Student: The target is pyrimidine/purine nucleoside phosphorylase from Vibrio cholerae: MIKENVYFDGNVKSLGFSQQDGESTVGVMAPGQYTFGTGAPERMTVVKGALTIKRVTDADWVTFTAGEAFEVAGNSSFDLQVEVATAYLCEFLPA

The starting binder is an antibody Fv: VH: QVQLVQSGAEVKKPGASVKVSCKASGYTFTRYAIHWVRQAPGQGLEWMGYIDIREGYTKYNEKFKGKATMTSDTSASTAYMELSSLRSDDTAVYYCAREGPYHYSLDYWGQGTTVTVSS VL: DIVMTQSPSTLSASVGDRVTITCKASQSIDDDLAWYQQKPGKAPKLLISDASTLQSGVPSRFSGSGSGTEFTLTISSLQPDDFATYFCQQQDSDTVTFGQGTKLEIK

Folding the sequences together gives this model.
């Protein structure tokens, strides 16, 4: 079953799906600034565009562009700065 | 089979707080958001907000900002809503409900928790 | 906020009747509308999502239609079990709002 998710007044939207090895979302963020928390650890892959992020453990902001990925620890959070509409894949990892 | 089981009825005095629990079973708890809806005696349904457990995102109805706090405990598959500074007009049945695959469509509901606030 | 206005407030009908409940949105919500049934002392039950998608286990005598600002819930042949209050709910905004409800009474 495909699960629709909408955040930040429609500025971030995603579709959730399951495979044998775990659960994932594919989504789009409009330009803006966002904060997401994590329950499970996450791997984020930029599909098209760029995400500038800062995790709790990061000393400074880091920018990821298409084809690049980053991980966020479980039970944590990260801030994002998005300058152009950006498509991404989010994979939920085992704890 | 999807089930949401809520904590029992509460009687509180004005100024107190209450924390209602909503234990989920029969599905992957982190995949579906939990909404809270209240119904005052003889009244209709009033949406209070939701928590997206996986992404840690909450959205509150503006009327309840500062009044309600929505949290979850993933290890217990349980969502919580705490109401602070209770007043007599907070007397209502409080429901938790799961958001299904369609955005804001609430496909399974808890049985409701009656909170009575009286002096 | 999007205001959802239901009509009628109370509807009396006989078993076997075709009944229609109307929900009007204060602005276009496309087909982002859900219908719920609530019996006294019970939690609401989802009947229809996205204006017309019937939920699993809901009898086929229930149907929904409409788009934009006007929506209808129809029961094609009223049964005794259909005595309840019915609520519409918009799904399109960054907030959720319900109609005030329609109480369906069986004659």
């Amino acid at each position: 079953m495909i699960k629709e998710n909408v955040y930040f007044d429609g500025n971030v939207k995603s579709l959730g799906f399951s495979q044998q090895d775990g659960e994932s979302t594919v989504g789009v963020m409009a330009p803006g600034q966002y904060t997401f928390g994590t329950g499970a650890p996450e791997r984020m892959t930029v599909v098209k565009g760029a995400l500038t992020i800062k995790r709790v453990t990061d000393a400074d902001w880091v920018t990821f562009t298409a084809g690049e990925a980053f991980e966020v620890a479980g039970n944590s959070s990260f801030d994002l700065q998005v300058e152009v509409a950006t498509a991404y894949l989010c994979e939920f990892l085992p704890a | 089979q999807v089930q949401l089981v809520q904590s029992g009825a509460e009687v509180k005095k004005p100024g107190a707080s209450v924390k209602v629990s909503c234990k989920a079973s029969g599905y992957t708890f982190t995949r579906y958001a939990i909404h809270w809806v209240r119904q005052a005696p003889g009244q209709g349904l009033e949406w209070m907000g939701y928590i997206d457990i996986r992404e840690g995102y909450t959205k509150y109805n503006e009327k309840f900002k500062g009044k309600a706090t929505m949290t979850s405990d993933t290890s217990a598959s349980t969502a919580y809503m705490e109401l602070s500074s209770l007043r007599s007009d907070d007397t209502a049945v409080y429901y938790c409900a799961r958001e299904g695959p369609y955005h804001y469509s609430l496909d399974y509901w808890g049985q409701g928790t009656t909170v009575t606030v009286s002096s | 906020d999007i205001v959802m206005t239901q009509s009628p407030s109370t509807l009396s009908a006989s078993v076997g009747d075709r009944v229609t409940i109307t929900c009007k949105a204060s602005q276009s919500i496309d087909d982002d509308l859900a219908w719920y049934q609530q019996k006294p002392g019970k939690a609401p039950k989802l009947l229809i999502s996205d204006a017309s998608t019937l939920q699993s286990g809901v009898p086929s005598r229930f149907s929904g239609s409409g788009s934009g600002t006007e929506f209808t819930l129809t029961i094609s042949s009223l049964q005794p079990d259909d005595f309840a209050t019915y609520f519409c709910q918009q799904q399109d905004s960054d907030t959720v709002t319900f109609g005030q409800g329609t109480k369906l009474e069986i004659k």

How does it sit?

Tutor: All structures and binding effects here come from a computer model, not from measurement. Numbering runs sequentially along each chain, heavy (HC) and light (LC). The second HC loop lies against target Tyr7, Phe36 and Phe92, while the third meets the target's N-terminal stretch, from Met1 to Val6. LC Asp94 touches target Asp9.

Student: Round one combines HC p.Glu55Tyr and HC p.Glu99Trp. Glu55 rests against those three target aromatics, and Glu99 forms a salt bridge with target Lys3. What happens?

Tutor: Predicted affinity is lower, and the binder cannot be placed reliably. Losing the salt bridge or adding bulk could be responsible.

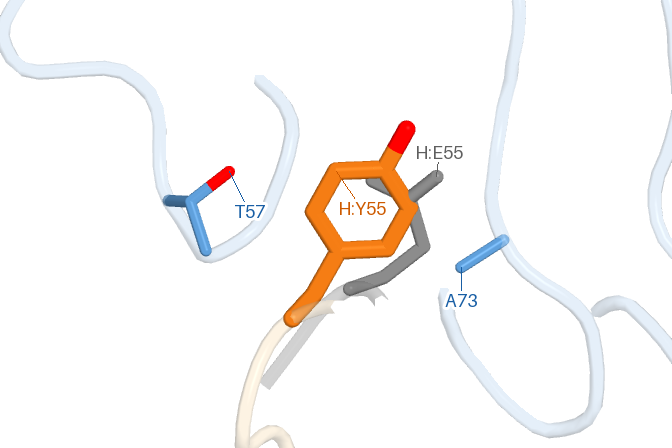
HC p.Glu55Tyr, with the old binder overlaid on the new pose, shows the old side chain in gray, the new in orange, and target Thr57 and Ala73 in blue. These views use one predicted model apiece and draw its polar contacts as dashes; some don't hold up in repeat predictions, and the text doesn't count them.

Student: What about HC p.His103Ser? The histidine lies against target Glu4 and Val6.

Tutor: It scores below the incumbent, still the starting design. The pose is uncertain, but serine may be too small to replace the ring's packing.

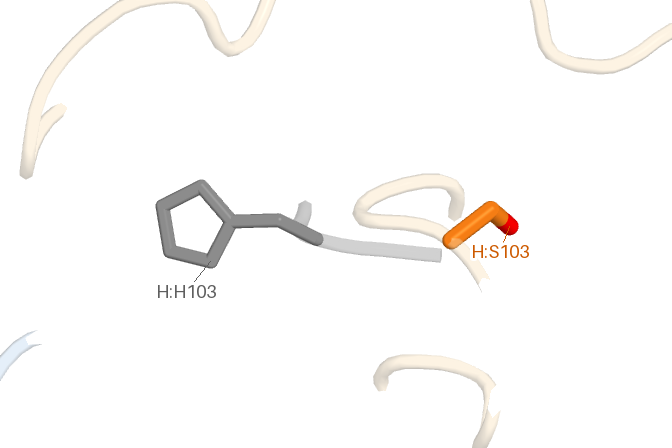
HC p.His103Ser is shown with the old binder overlaid on the new pose.

Student: And HC p.Glu55His? Besides touching the aromatics, Glu55 sits near the like charge of target Glu42.

Tutor: Predicted affinity is about the same, so the incumbent stays. Histidine keeps the aromatic contacts and adds a hydrogen bond to the target's Gly37 backbone. HC His103 loses its packing, however, perhaps offsetting any relief of repulsion.

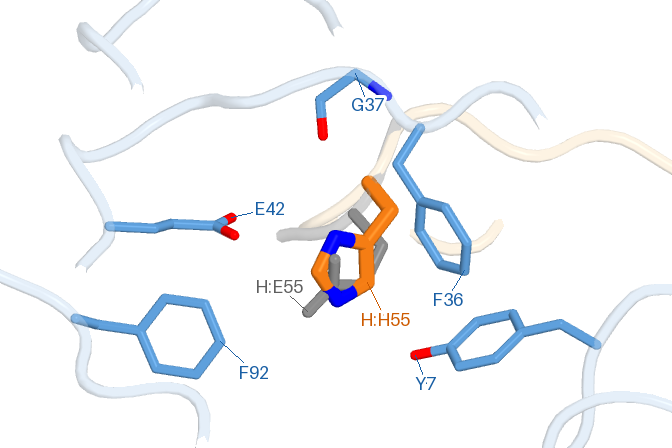
HC p.Glu55His appears with target Tyr7, Phe36, Gly37, Glu42 and Phe92.

Student: Next come HC p.His103Tyr and LC p.Asp94His, changing the ring against target Glu4 and Val6 and the acid beside target Asp9.

Tutor: The pair is predicted to destabilize the complex. No dependable pose emerges, so contacts cannot explain why.

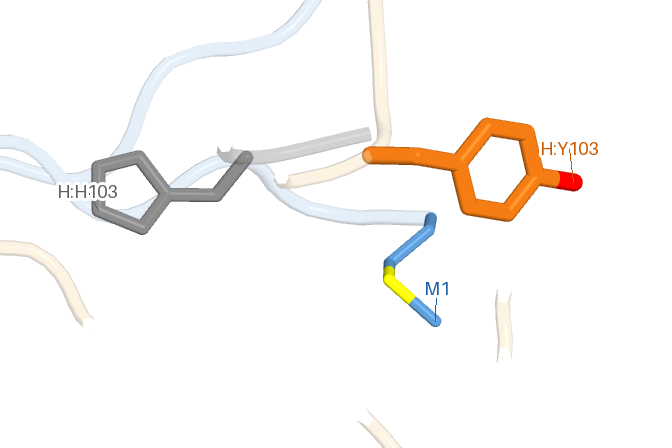
An overlay shows HC p.His103Tyr with target Met1.

Student: HC Gly100 hydrogen-bonds to target Lys3 through its backbone. What does HC p.Gly100Tyr do?

Tutor: It scores below the incumbent. The binder's placement is unclear, though a large ring may be hard to fit into this loop.

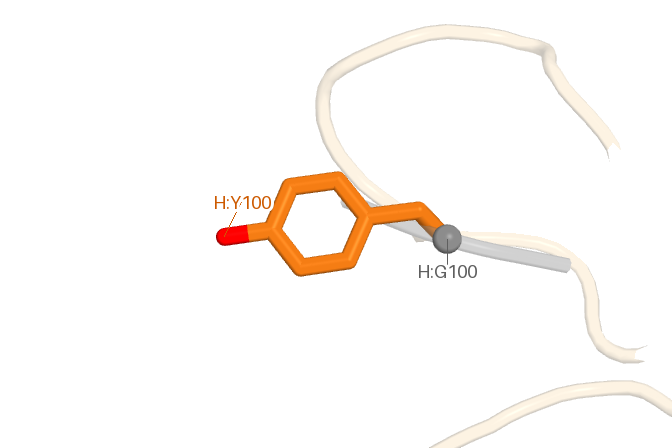
HC p.Gly100Tyr is shown with the two binders superimposed.

Student: HC Pro101 touches target Met1 and shares a backbone hydrogen bond with target Glu4. How does HC p.Pro101Leu fare?

Tutor: Predicted affinity is slightly higher, making this the incumbent. Leucine preserves both contacts and also reaches target Lys3. Its longer hydrophobic side chain plausibly suits the methionine and the lysine's hydrocarbon stem.

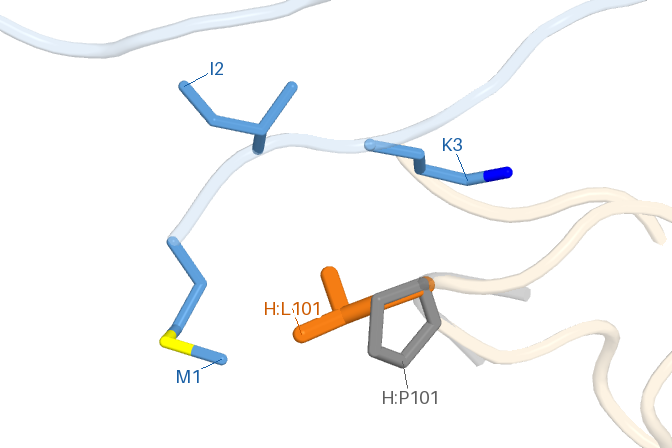
HC p.Pro101Leu appears with target Met1, Ile2 and Lys3.

Student: Round seven pairs HC p.Arg54Met with HC p.Glu99Asp. Arg54 forms a salt bridge with target Glu23 and touches Phe92, while Glu99 pairs with target Lys3.

Tutor: It scores about level with the incumbent and is not kept. Met54 lies against target Glu23 and Phe92, while Asp99 only grazes Lys3. The binder shifts, and new hydrogen bonds to target Asn75 and Met1 may compensate for the lost salt bridges.

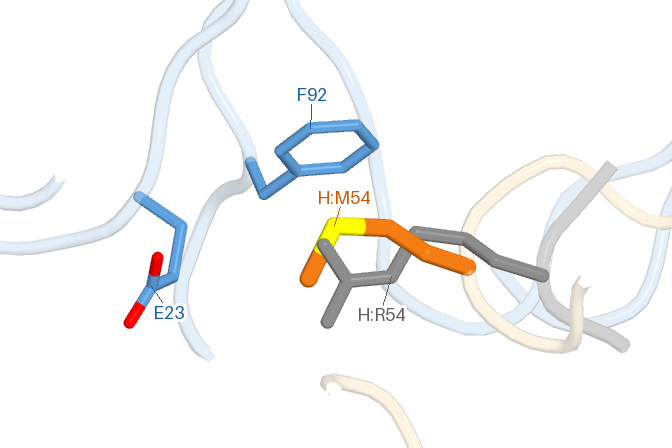
HC p.Arg54Met is drawn with target Glu23 and Phe92.

Student: What of HC p.His103Ser with LC p.Asp94Gly? His103 now touches target Val6 and bonds to Glu4 through its own backbone, and Asp94 still neighbors target Asp9.

Tutor: Predicted affinity is far lower, with no trustworthy pose. Ser103 is already unfavorable alone in round two, so it probably contributes, but the glycine's share is unknown.

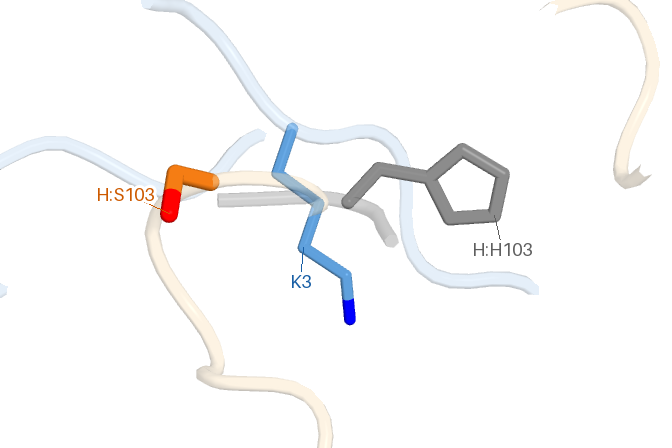
An overlay shows HC p.His103Ser with target Lys3.

Student: And HC p.Leu101Ile, where leucine rests against target Met1 and Lys3?

Tutor: That mutation is predicted to destabilize the complex greatly, and the pose becomes unreliable. Isoleucine branches nearer the backbone than leucine, which may disturb a loop shape that both leucine and proline allow.

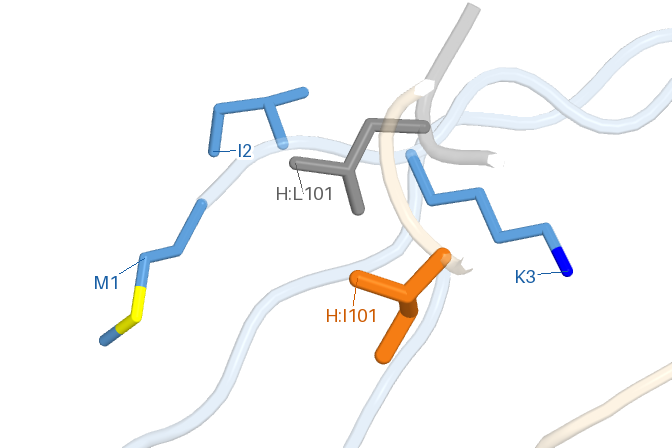
HC p.Leu101Ile appears with target Met1, Ile2 and Lys3.

Student: Round ten brings HC p.Glu55Lys and HC p.Gly56Leu. Glu55 contacts target Tyr7, Phe36 and Gly37, close to Glu42, whereas Gly56 has no steady partner.

Tutor: The pair scores far above the incumbent and replaces it. Lys55 keeps those contacts, reaches target Phe92 and forms a salt bridge with Glu42. Leu56 covers target Gly37 and Thr38. The binder shifts, and HC Arg54 gives up its bridge to target Glu23 while gaining a hydrogen bond to Asn5. Turning repulsion into attraction and adding packing probably both help, though this round cannot separate them.

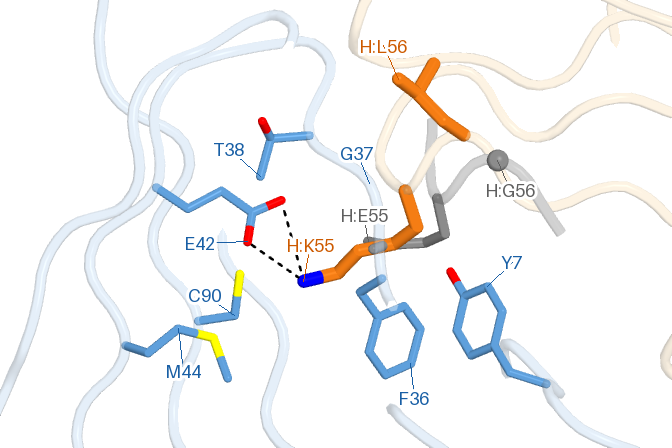
HC p.Glu55Lys and HC p.Gly56Leu are shown with target residues including Tyr7, Phe36, Gly37, Thr38 and Glu42.

Student: How about HC p.Glu99Asp with HC p.Gly100Met? Both old residues hold target Lys3, Glu99 by charge and packing, Gly100 through its backbone.

Tutor: Predicted affinity is essentially unchanged, and neither is carried forward. The shorter Asp99 keeps the salt bridge without the packing, and Met100 keeps the backbone bond. The methionine side chain seems tolerated here but finds no partner.

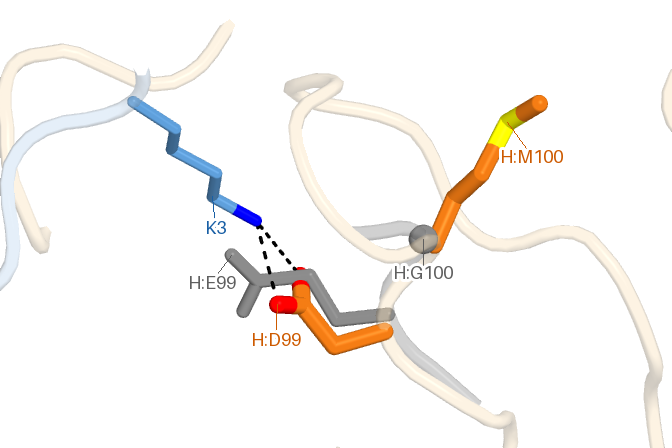
HC p.Glu99Asp and HC p.Gly100Met appear with target Lys3.

Student: Then HC p.Glu99Asp comes with LC p.Asp94Gly. Glu99 still pairs with target Lys3, and Asp94 now lies against target Val6.

Tutor: Together they are predicted to stabilize the complex, and both join the incumbent. Asp99 retains the salt bridge, Gly94 hardly reaches Val6, and LC Asp50 gains contact with target Met1. Trimming these side chains may let the binder settle better, but neither mutation is tested alone.

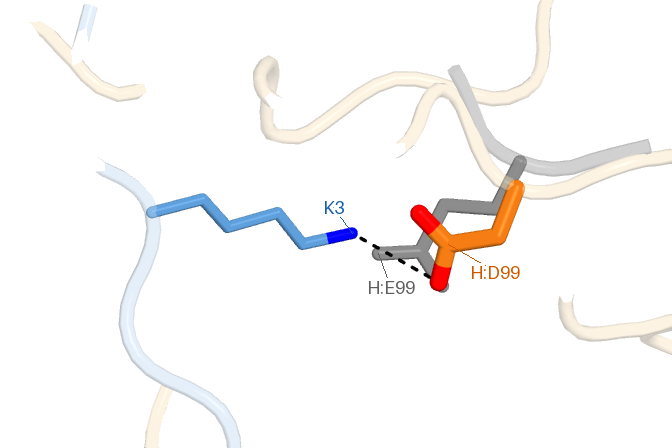
HC p.Glu99Asp is drawn with target Lys3.

Student: LC Asp32 makes no lasting contact with the target. What follows from LC p.Asp32Tyr?

Tutor: Predicted affinity is higher, so it is kept. Tyr32 only brushes target Met1, but HC Tyr102 gains hydrogen bonds to the backbone of target Met1 and Phe17. The benefit may be indirect, through the positioning of the third HC loop.

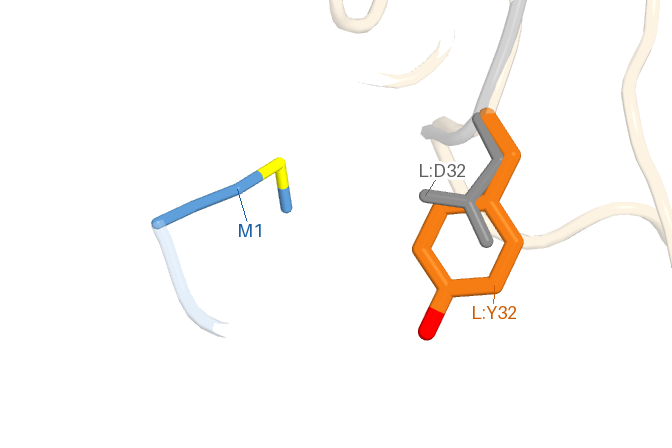
LC p.Asp32Tyr appears with target Met1.

Student: What about HC p.Gly100Met with LC p.Ser93Asp? At this point Gly100 only skims target Lys3, and Ser93 is marginally in contact with target Val6.

Tutor: The pair scores far below the incumbent. Met100 bonds to Lys3 through its backbone, and Asp93 grazes target Val6 and Gly10. Elsewhere, HC Lys55 loses target Phe92, and HC Tyr102 loses its Met1 bond and Gly16 packing. Methionine's earlier tolerance casts suspicion on the new acid, but the background differs, so the cause remains open.

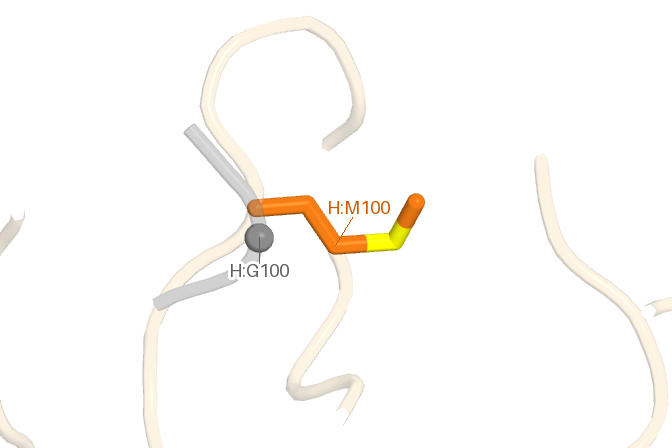
HC p.Gly100Met is shown in close-up.

Student: And HC p.Leu56Gly with HC p.Gly100Ala? Leu56 covers target Gly37 and Thr38, while Gly100 remains just within reach of target Lys3.

Tutor: They are predicted to destabilize the complex, so the incumbent stands. Ala100 makes the backbone bond to Lys3, but Gly56 scarcely meets Gly37, and HC Tyr102 loses contacts. This fits a useful role for leucine's packing, although alanine may share the blame.

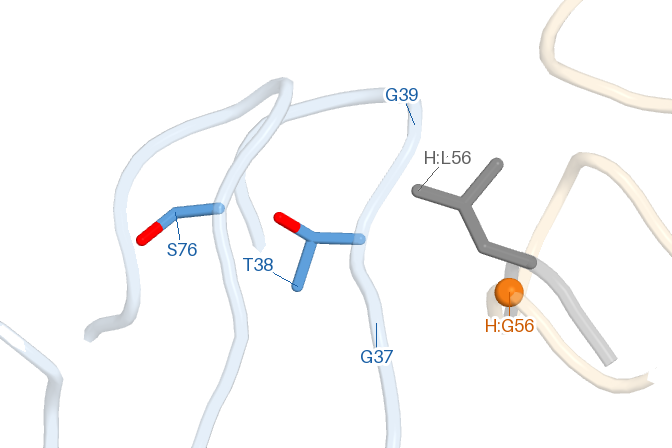
HC p.Leu56Gly appears with target Gly37, Thr38, Gly39 and Ser76.

Student: Which design comes out best overall?

Tutor: The incumbent from round thirteen: VH: QVQLVQSGAEVKKPGASVKVSCKASGYTFTRYAIHWVRQAPGQGLEWMGYIDIRKLYTKYNEKFKGKATMTSDTSASTAYMELSSLRSDDTAVYYCARDGLYHYSLDYWGQGTTVTVSS VL: DIVMTQSPSTLSASVGDRVTITCKASQSIDDYLAWYQQKPGKAPKLLISDASTLQSGVPSRFSGSGSGTEFTLTISSLQPDDFATYFCQQQDSGTVTFGQGTKLEIK

It carries HC p.Glu55Lys, p.Gly56Leu, p.Glu99Asp and p.Pro101Leu, plus LC p.Asp32Tyr and p.Asp94Gly. Its predicted affinity is far higher than the starting design's, and its interface is modelled with confidence.

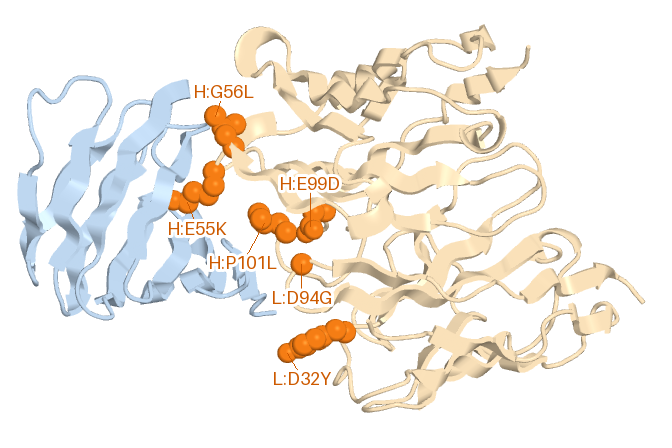
The whole final complex shows the target in pale blue, the binder in pale orange, and the side chains that differ from the start as orange spheres.

Student: So what does this target want from a binder?

Tutor: The predictions favor a grip on two patches. In the second HC loop, they favor a long, positive side chain at 55, lying across the target's aromatics to Glu42, together with leucine at 56 over target Gly37 and Thr38. HC Asp52, Arg54 and Tyr57 support them with hydrogen bonds and packing, while HC Arg31 pairs with target Glu23.

At the target's N-terminus, they favor an acid at HC 99 for Lys3, histidine at HC 103, and the tyrosines at HC 102 and 104 around Met1. Leucine is slightly preferred at HC 101, though it has no steady contact in the final model. Tyrosine suits LC 32, and glycine suits LC 94 when paired with HC Asp99.

They argue against isoleucine at HC 101, serine at HC 103 and tyrosine at HC 100. Tryptophan at HC 99 and an acid at LC 93 also look best avoided, although that evidence comes only from paired mutations.